Engineer: The target is a MafI family immunity protein from Actinomycetes: MGEEVDFRQAQADILALLNESPITSGDVRADVRELVQVGELGLAFDTLCSWIFEDSLAISRHFYERLKVLGDELEEKAAVNRLDELIVE

The starting binder is a nanobody: QVQLVESGGGLVQAGGSLRLSCAASGIEFRFYDMAWYRQDPGKQRALVARIDVLSRTKYDDSVKGRFTISRDNAKNTVHLQMNSLKPEDTAVYYCNAKKHGSREEYWGQGTQVTVSS

Computed backbone of the complex, before any changes:
Amino acid sequence: MGEEVDFRQAQADILALLNESPITSGDVRADVRELVQVGELGLAFDTLCSWIFEDSLAISRHFYERLKVLGDELEEKAAVNRLDELIVE
Amino acid sequence: QVQLVESGGGLVQAGGSLRLSCAASGIEFRFYDMAWYRQDPGKQRALVARIDVLSRTKYDDSVKGRFTISRDNAKNTVHLQMNSLKPEDTAVYYCNAKKHGSREEYWGQGTQVTVSS
Repeated sequence: MGEEVDFRQAQADILALLNESPITSGDVRADVRELVQVGELGLAFDTLCSWIFEDSLAISRHFYERLKVLGDELEEKAAVNRLDELIVE
Repeated sequence: QVQLVESGGGLVQAGGSLRLSCAASGIEFRFYDMAWYRQDPGKQRALVARIDVLSRTKYDDSVKGRFTISRDNAKNTVHLQMNSLKPEDTAVYYCNAKKHGSREEYWGQGTQVTVSS
């Protein structure tokens, strides 16, 4: 019960962050969704963060803090830490 | 400090086999799509085989059924098993690592494969 609830919550959290993210590429968004669908949550999260970083996409502090929380849960802190330079107030 | 080190190339008679290996260091290997490319003298590098982060594979038509790409994430290695080799397979073979969802890309030094008739 707990592991399936935690897994489904993490899936939902990644998809919500993707939906609210500054990523506009349909191909990138589809790739992240596929990784979530097949249960590769760490890879999905890392891919989401990598595109934000590589394209230097501006993010709010609120969005960054949500990424940090999920990154800690997924043990993907490195993927999030480098995004602090992209925060715009 | 990223390194991709190929090995296993050499001279082999037509119909023979070789197994190429690529050892990766300095990356979190499980996040990389891996590939083998070949380069003929005077030409650009061409994809031979790739294996992505979900272990899905793709092959150039000329090698389907003869070559097999595989990865071992525990050992940070990718391999190319080359069977039924033909003289036209003669080339320098390069290991390639491309981080999934990123423009980050690395190349090995290349290993020569020579297939004599």

How does it sit?

Analyst: The structures are predicted, and every binding outcome is computed from them rather than measured. Numbering runs sequentially along each chain, not by an antibody scheme.

The nanobody meets a mostly helical, acidic surface. In CDR1, Phe31 rests against target Leu43, Asp46 and Glu76. In CDR2, Val53 touches target Leu43, Leu54 covers target Leu35 and Val38, and Arg56 pairs with target Glu34. In CDR3, Lys99 and Arg103 form salt bridges with target Asp46 and Asp55, while His100, the Gly101 backbone and Ser102 hydrogen-bond to target Asp31, Trp51 and Glu54, respectively.

Engineer: Call the best design so far the parent. What does R56S in CDR2 do?

Analyst: It is predicted to be neutral, so the parent stays. Serine gives up the salt bridge to target Glu34 and finds no lasting partner, suggesting that this pair contributes little in the starting design.

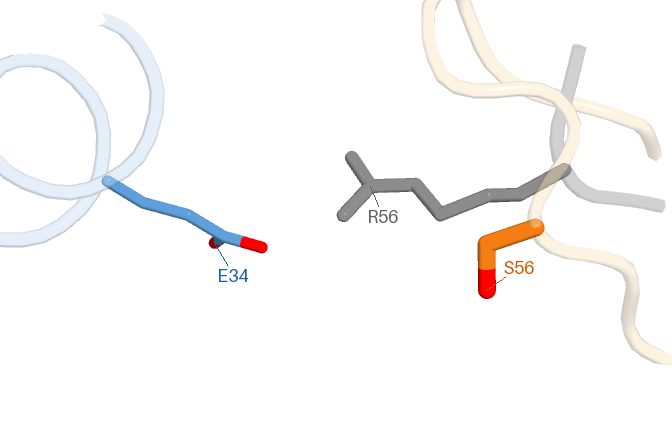
R56S beside target Glu34, with the old side chain gray, the new one orange and target residues blue. These views use one predicted model apiece and draw its polar contacts as dashes; the text goes by what most predictions agree on, which may be fewer bonds.

Engineer: And F31R in CDR1?

Analyst: This candidate is predicted to bind more tightly and becomes the parent. Arginine still lies against target Leu43, but forms salt bridges with Asp46 and Glu76, which phenylalanine merely touched. A hydrocarbon stem with a positive tip probably suits this mixed patch.

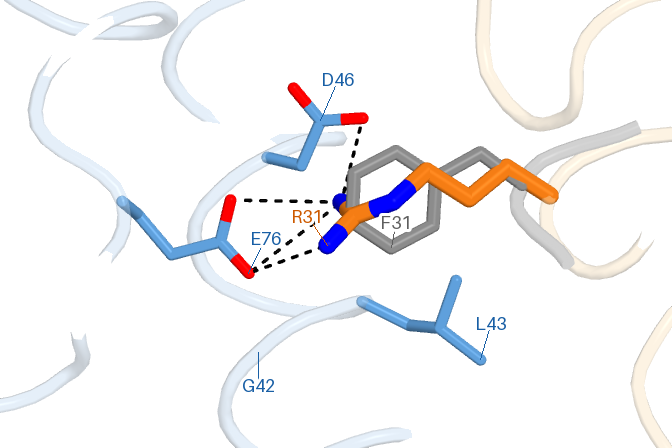
F31R with target Gly42, Leu43, Asp46 and Glu76.

Engineer: What about R31G?

Analyst: It is expected to reduce affinity. Glycine loses both salt bridges and only grazes target Leu43. Binder Arg30 gains a bridge to target Glu40, and binder Leu54 reaches target Glu34, but apparently neither compensates.

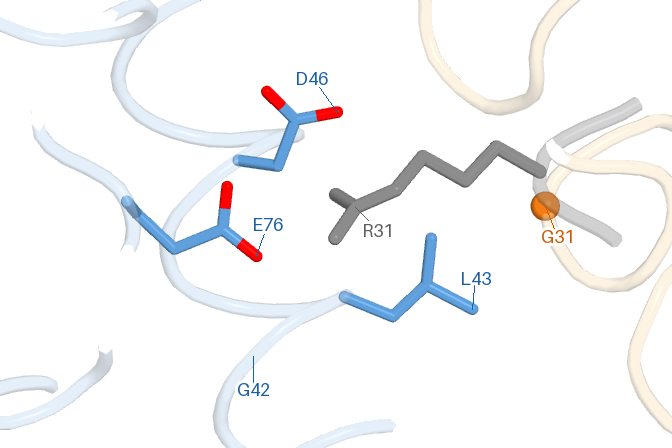
R31G with target Gly42, Leu43, Asp46 and Glu76.

Engineer: How does L54V in CDR2 fare?

Analyst: Weaker binding is predicted. Leucine sits against target Leu35, Val38 and Glu40, whereas valine hardly reaches them. Both are hydrophobic, so the shorter reach is the likely cost.

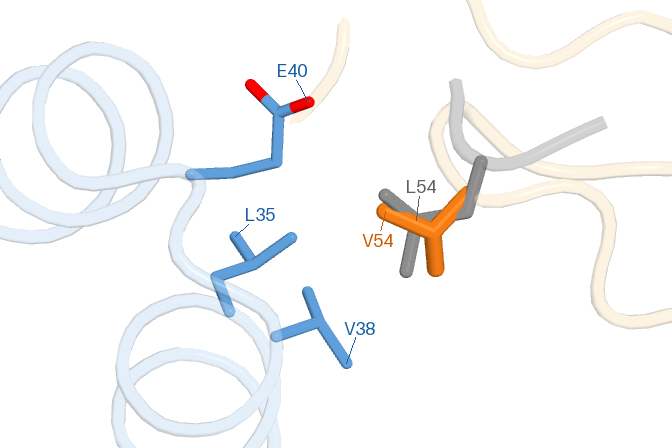
L54V with target Leu35, Val38 and Glu40.

Engineer: And V53P next door?

Analyst: The mutation is predicted to be deleterious. Proline touches target Leu43 as valine does, and binder Lys99 even leaves the like charge of target Arg82, so the contacts don't explain it. Proline may constrain the loop unfavorably.

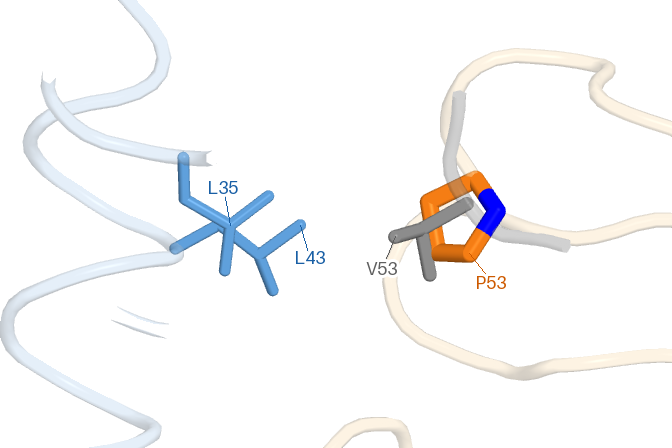
V53P with target Leu35 and Leu43.

Engineer: What happens with K99G in CDR3?

Analyst: It is predicted to diminish binding. The salt bridge to target Asp46 disappears, as does binder Ser102's hydrogen bond to target Glu54. These losses seem to outweigh removing a positive charge near target Arg82 and gaining a bridge from binder Arg30 to target Glu40.

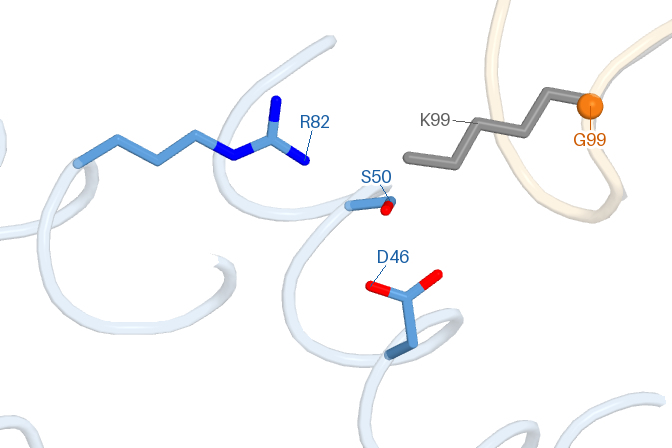
K99G with target Asp46, Ser50 and Arg82.

Engineer: What about L54S?

Analyst: This candidate is predicted to bind far worse. It has no reliable modelled placement, so its contacts are unknown. Small, polar serine is presumably a poor substitute for leucine against target Leu35 and Val38.

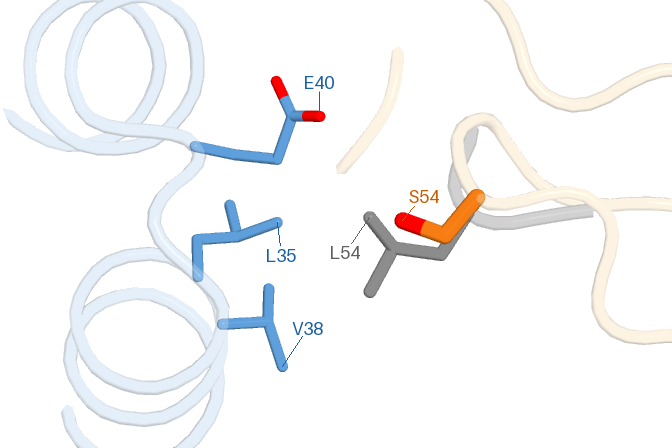
L54S laid onto the parent's pose, with target Leu35, Val38 and Glu40.

Engineer: And S102G in CDR3?

Analyst: It is expected to enhance affinity and is carried forward. Glycine loses the hydrogen bond to target Glu54, only brushing that residue and Trp51, but binder Lys99 gains one to target Ser50. Glycine's small size and backbone freedom may let the loop settle better.

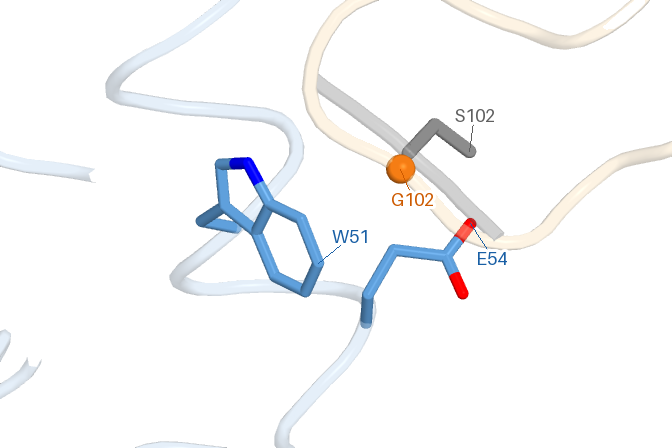
S102G with target Trp51 and Glu54.

Engineer: What does G101W do in that loop?

Analyst: The candidate is predicted to bind more weakly. Glycine's backbone hydrogen bond to target Trp51 gives way to packing against target Asp27, Val28, Thr47 and Trp51, plus a hydrogen bond to Asp31. Other contacts shift, and despite some gains, binder Leu54, Lys99 and Arg103 lose target Val38, Ser50 and Trp51, respectively. The large ring seems to fit at their expense.

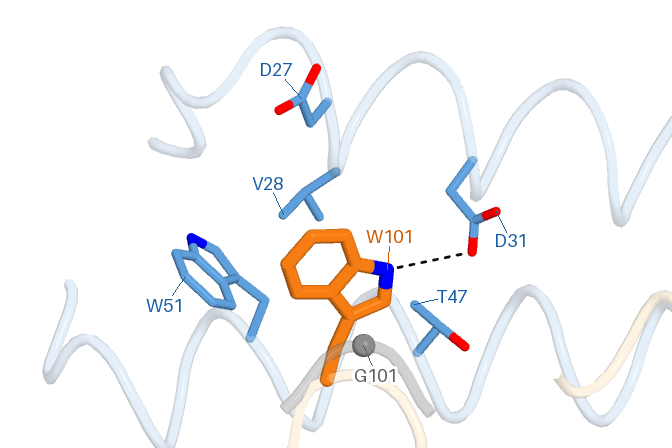
G101W with target Asp27, Val28, Asp31, Thr47 and Trp51.

Engineer: How about R103Y, also in CDR3?

Analyst: It is predicted to boost binding and joins the parent. Arginine touched target Trp51 and paired with Asp55. Tyrosine lies across target Trp51, Glu54 and Asp55 and hydrogen-bonds to Asp55, while binder His100 gains contact with target Thr47. A broad ring with a polar tip seems worth more here than the salt bridge.

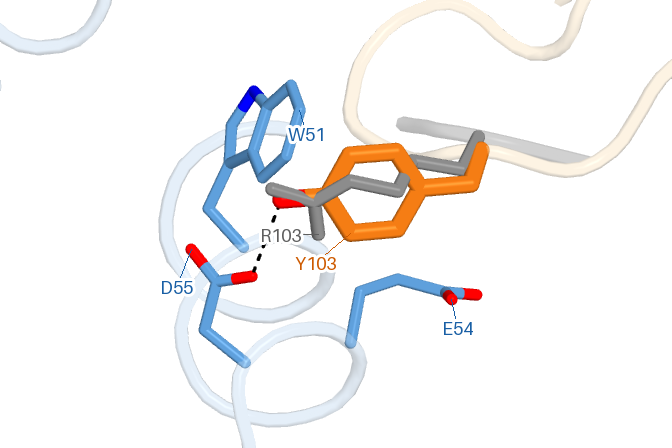
R103Y with target Trp51, Glu54 and Asp55.

Engineer: And H100Y nearby?

Analyst: A large drop in affinity is expected. Tyrosine keeps contact with target Asp31 and Thr47 and adds Leu35, but loses histidine's hydrogen bond to Asp31. That bond, or the smaller ring's fit, may matter more than a new backbone bond from binder Gly101 to target Ser50.

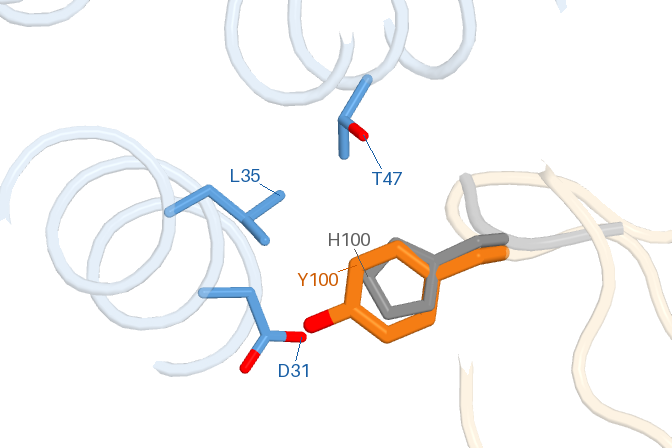
H100Y with target Asp31, Leu35 and Thr47.

Engineer: What about G101Q?

Analyst: It is predicted to bind much more weakly. Glycine skims target Thr47, Ser50, Trp51 and Glu54. Glutamine presses against target Asp31 and Thr47, and binder His100 loses its Thr47 contact, which suggests competition for space.

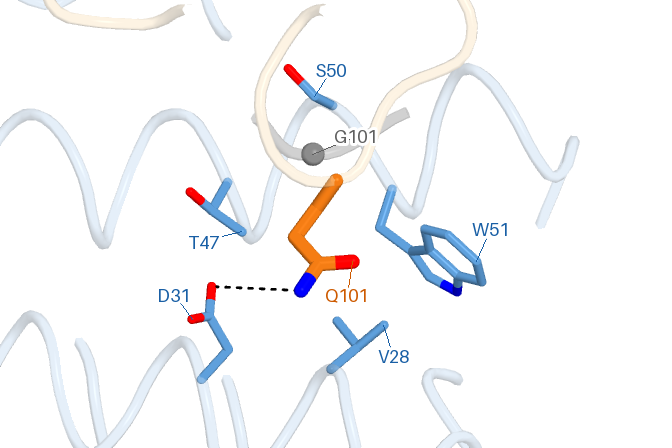
G101Q with target Val28, Asp31, Thr47, Ser50 and Trp51.

Engineer: How does R30H in CDR1 fare?

Analyst: The mutation is predicted to be beneficial, making this candidate the parent. Arginine had a salt bridge to target Glu76, while histidine only grazes target Leu43, so the contacts don't explain the gain.

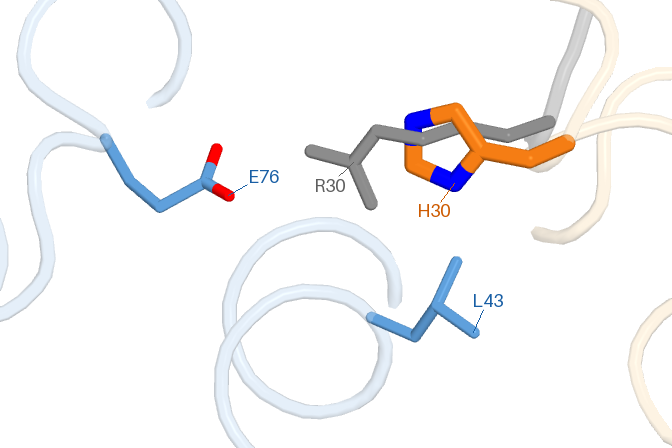
R30H with target Leu43 and Glu76.

Engineer: And R56N in CDR2?

Analyst: It is predicted to diminish binding sharply. The salt bridge to target Glu34 fades to a faint touch, binder Leu54 meets that glutamate, and binder Lys99 sits near the like charge of target Arg82. Serine lost the same bridge without a predicted cost, so that loss alone is no explanation. The changed parent or asparagine itself may matter.

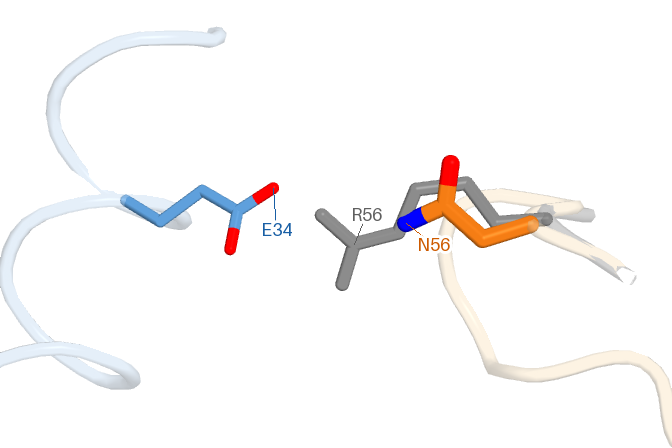
R56N with target Glu34.

Engineer: What does Y103D do?

Analyst: Far weaker binding is predicted, and no dependable arrangement of the complex emerges. Aspartate removes the ring that lay against target Trp51 and would probably be repelled by target Glu54 and Asp55.

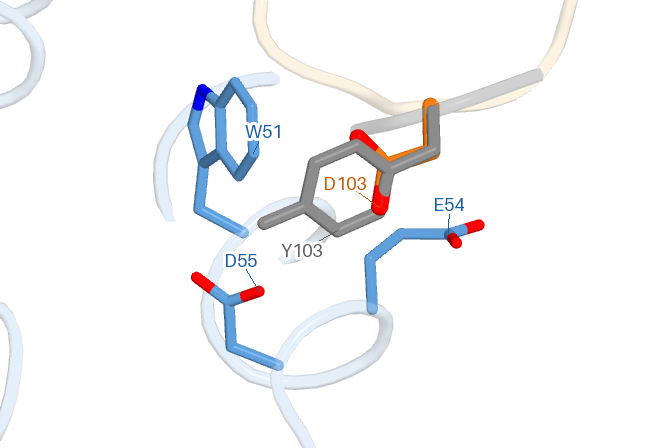
Y103D laid onto the parent's pose, with target Trp51, Glu54 and Asp55.

Engineer: How about G102W?

Analyst: It is expected to reduce affinity greatly. Where glycine made little contact, tryptophan lies against target Asp46, Ser50, Phe53, Glu54 and Arg82 and hydrogen-bonds to Asp46. However, binder Arg31 and Lys99 both lose their salt bridges to that aspartate, probably a poor exchange for the added packing.

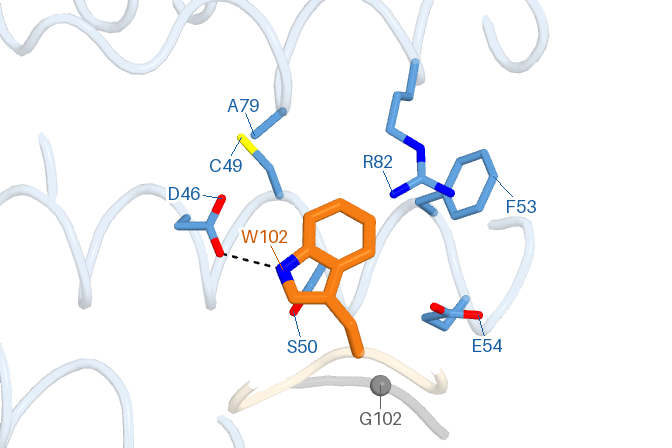
G102W with target Asp46, Cys49, Ser50, Phe53, Glu54, Ala79 and Arg82.

Engineer: And K99T?

Analyst: This one is predicted to be strongly deleterious. Short, uncharged threonine keeps neither the salt bridge to target Asp46 nor the hydrogen bond to Ser50. Together with K99G, it suggests that this position needs lysine's reach and charge.

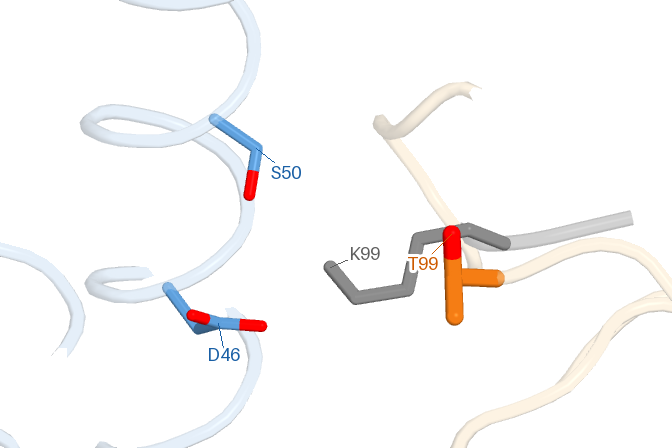
K99T with target Asp46 and Ser50.

Engineer: What happens with L54W?

Analyst: The candidate is predicted to bind much worse, and its placement is too uncertain to assign contacts. Tryptophan may be too bulky for leucine's spot against target Leu35 and Val38. Considering valine and serine too, shape appears to matter alongside hydrophobicity.

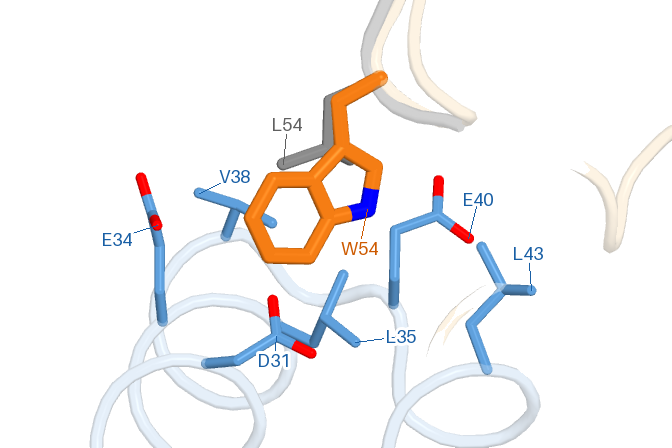
L54W laid onto the parent's pose, with target Asp31, Glu34, Leu35, Val38, Glu40 and Leu43.

Engineer: And G101S?

Analyst: Lower affinity is expected. Serine meets target Thr47 and Trp51 more fully than glycine does, but binder Lys99 loses its bond to target Ser50 and nears Arg82, while binder Tyr103 loses packing against target Asp55. Even a small side chain seems to disturb the loop.

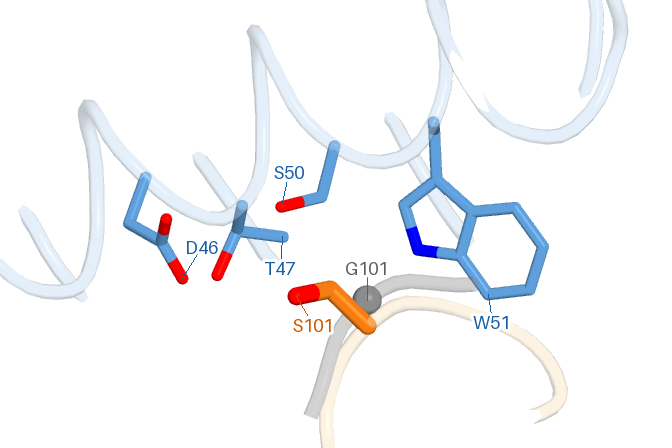
G101S with target Asp46, Thr47, Ser50 and Trp51.

Engineer: Which design comes out best overall?

Analyst: The one carrying R30H, F31R, S102G and R103Y: QVQLVESGGGLVQAGGSLRLSCAASGIEFHRYDMAWYRQDPGKQRALVARIDVLSRTKYDDSVKGRFTISRDNAKNTVHLQMNSLKPEDTAVYYCNAKKHGGYEEYWGQGTQVTVSS

It is predicted to bind far more tightly than the starting design, with a confidently modelled interface.

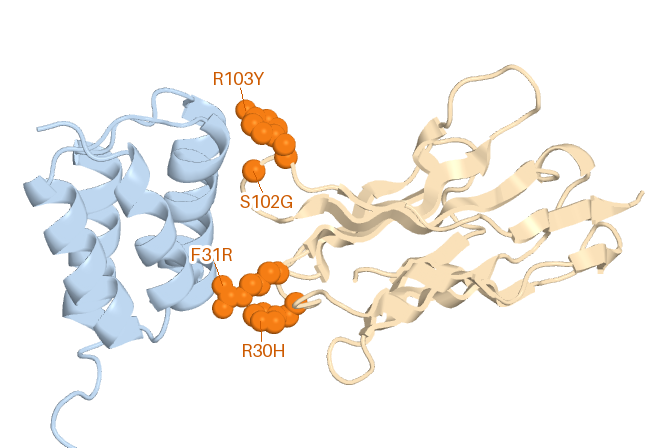
The whole final complex, with the target pale blue, the binder pale orange and side chains that differ from the start as orange spheres.

Engineer: What does this target want from a binder?

Analyst: The predictions favor long, positive side chains around target Asp46: binder Arg31, which also reaches target Glu76, and binder Lys99, which also bonds to target Ser50. They favor binder Val53 and Leu54 on the hydrophobic patch of target Leu35, Val38 and Leu43. In CDR3, they prefer His100 bonded to target Asp31 and Tyr103 across target Trp51, Glu54 and Asp55, with glycines at 101 and 102 between them. Binder Arg56, paired with target Glu34, is safer kept, and histidine is preferred to arginine at binder position 30 for unclear reasons.

In the binder, the predictions disfavor proline at 53, smaller or bulkier replacements at 54, shortening Arg31 or Lys99, tyrosine at 100, side chains at 101 or 102, and negative charge at 103. Added contact tends not to pay when it costs the salt bridges and hydrogen bonds already in place.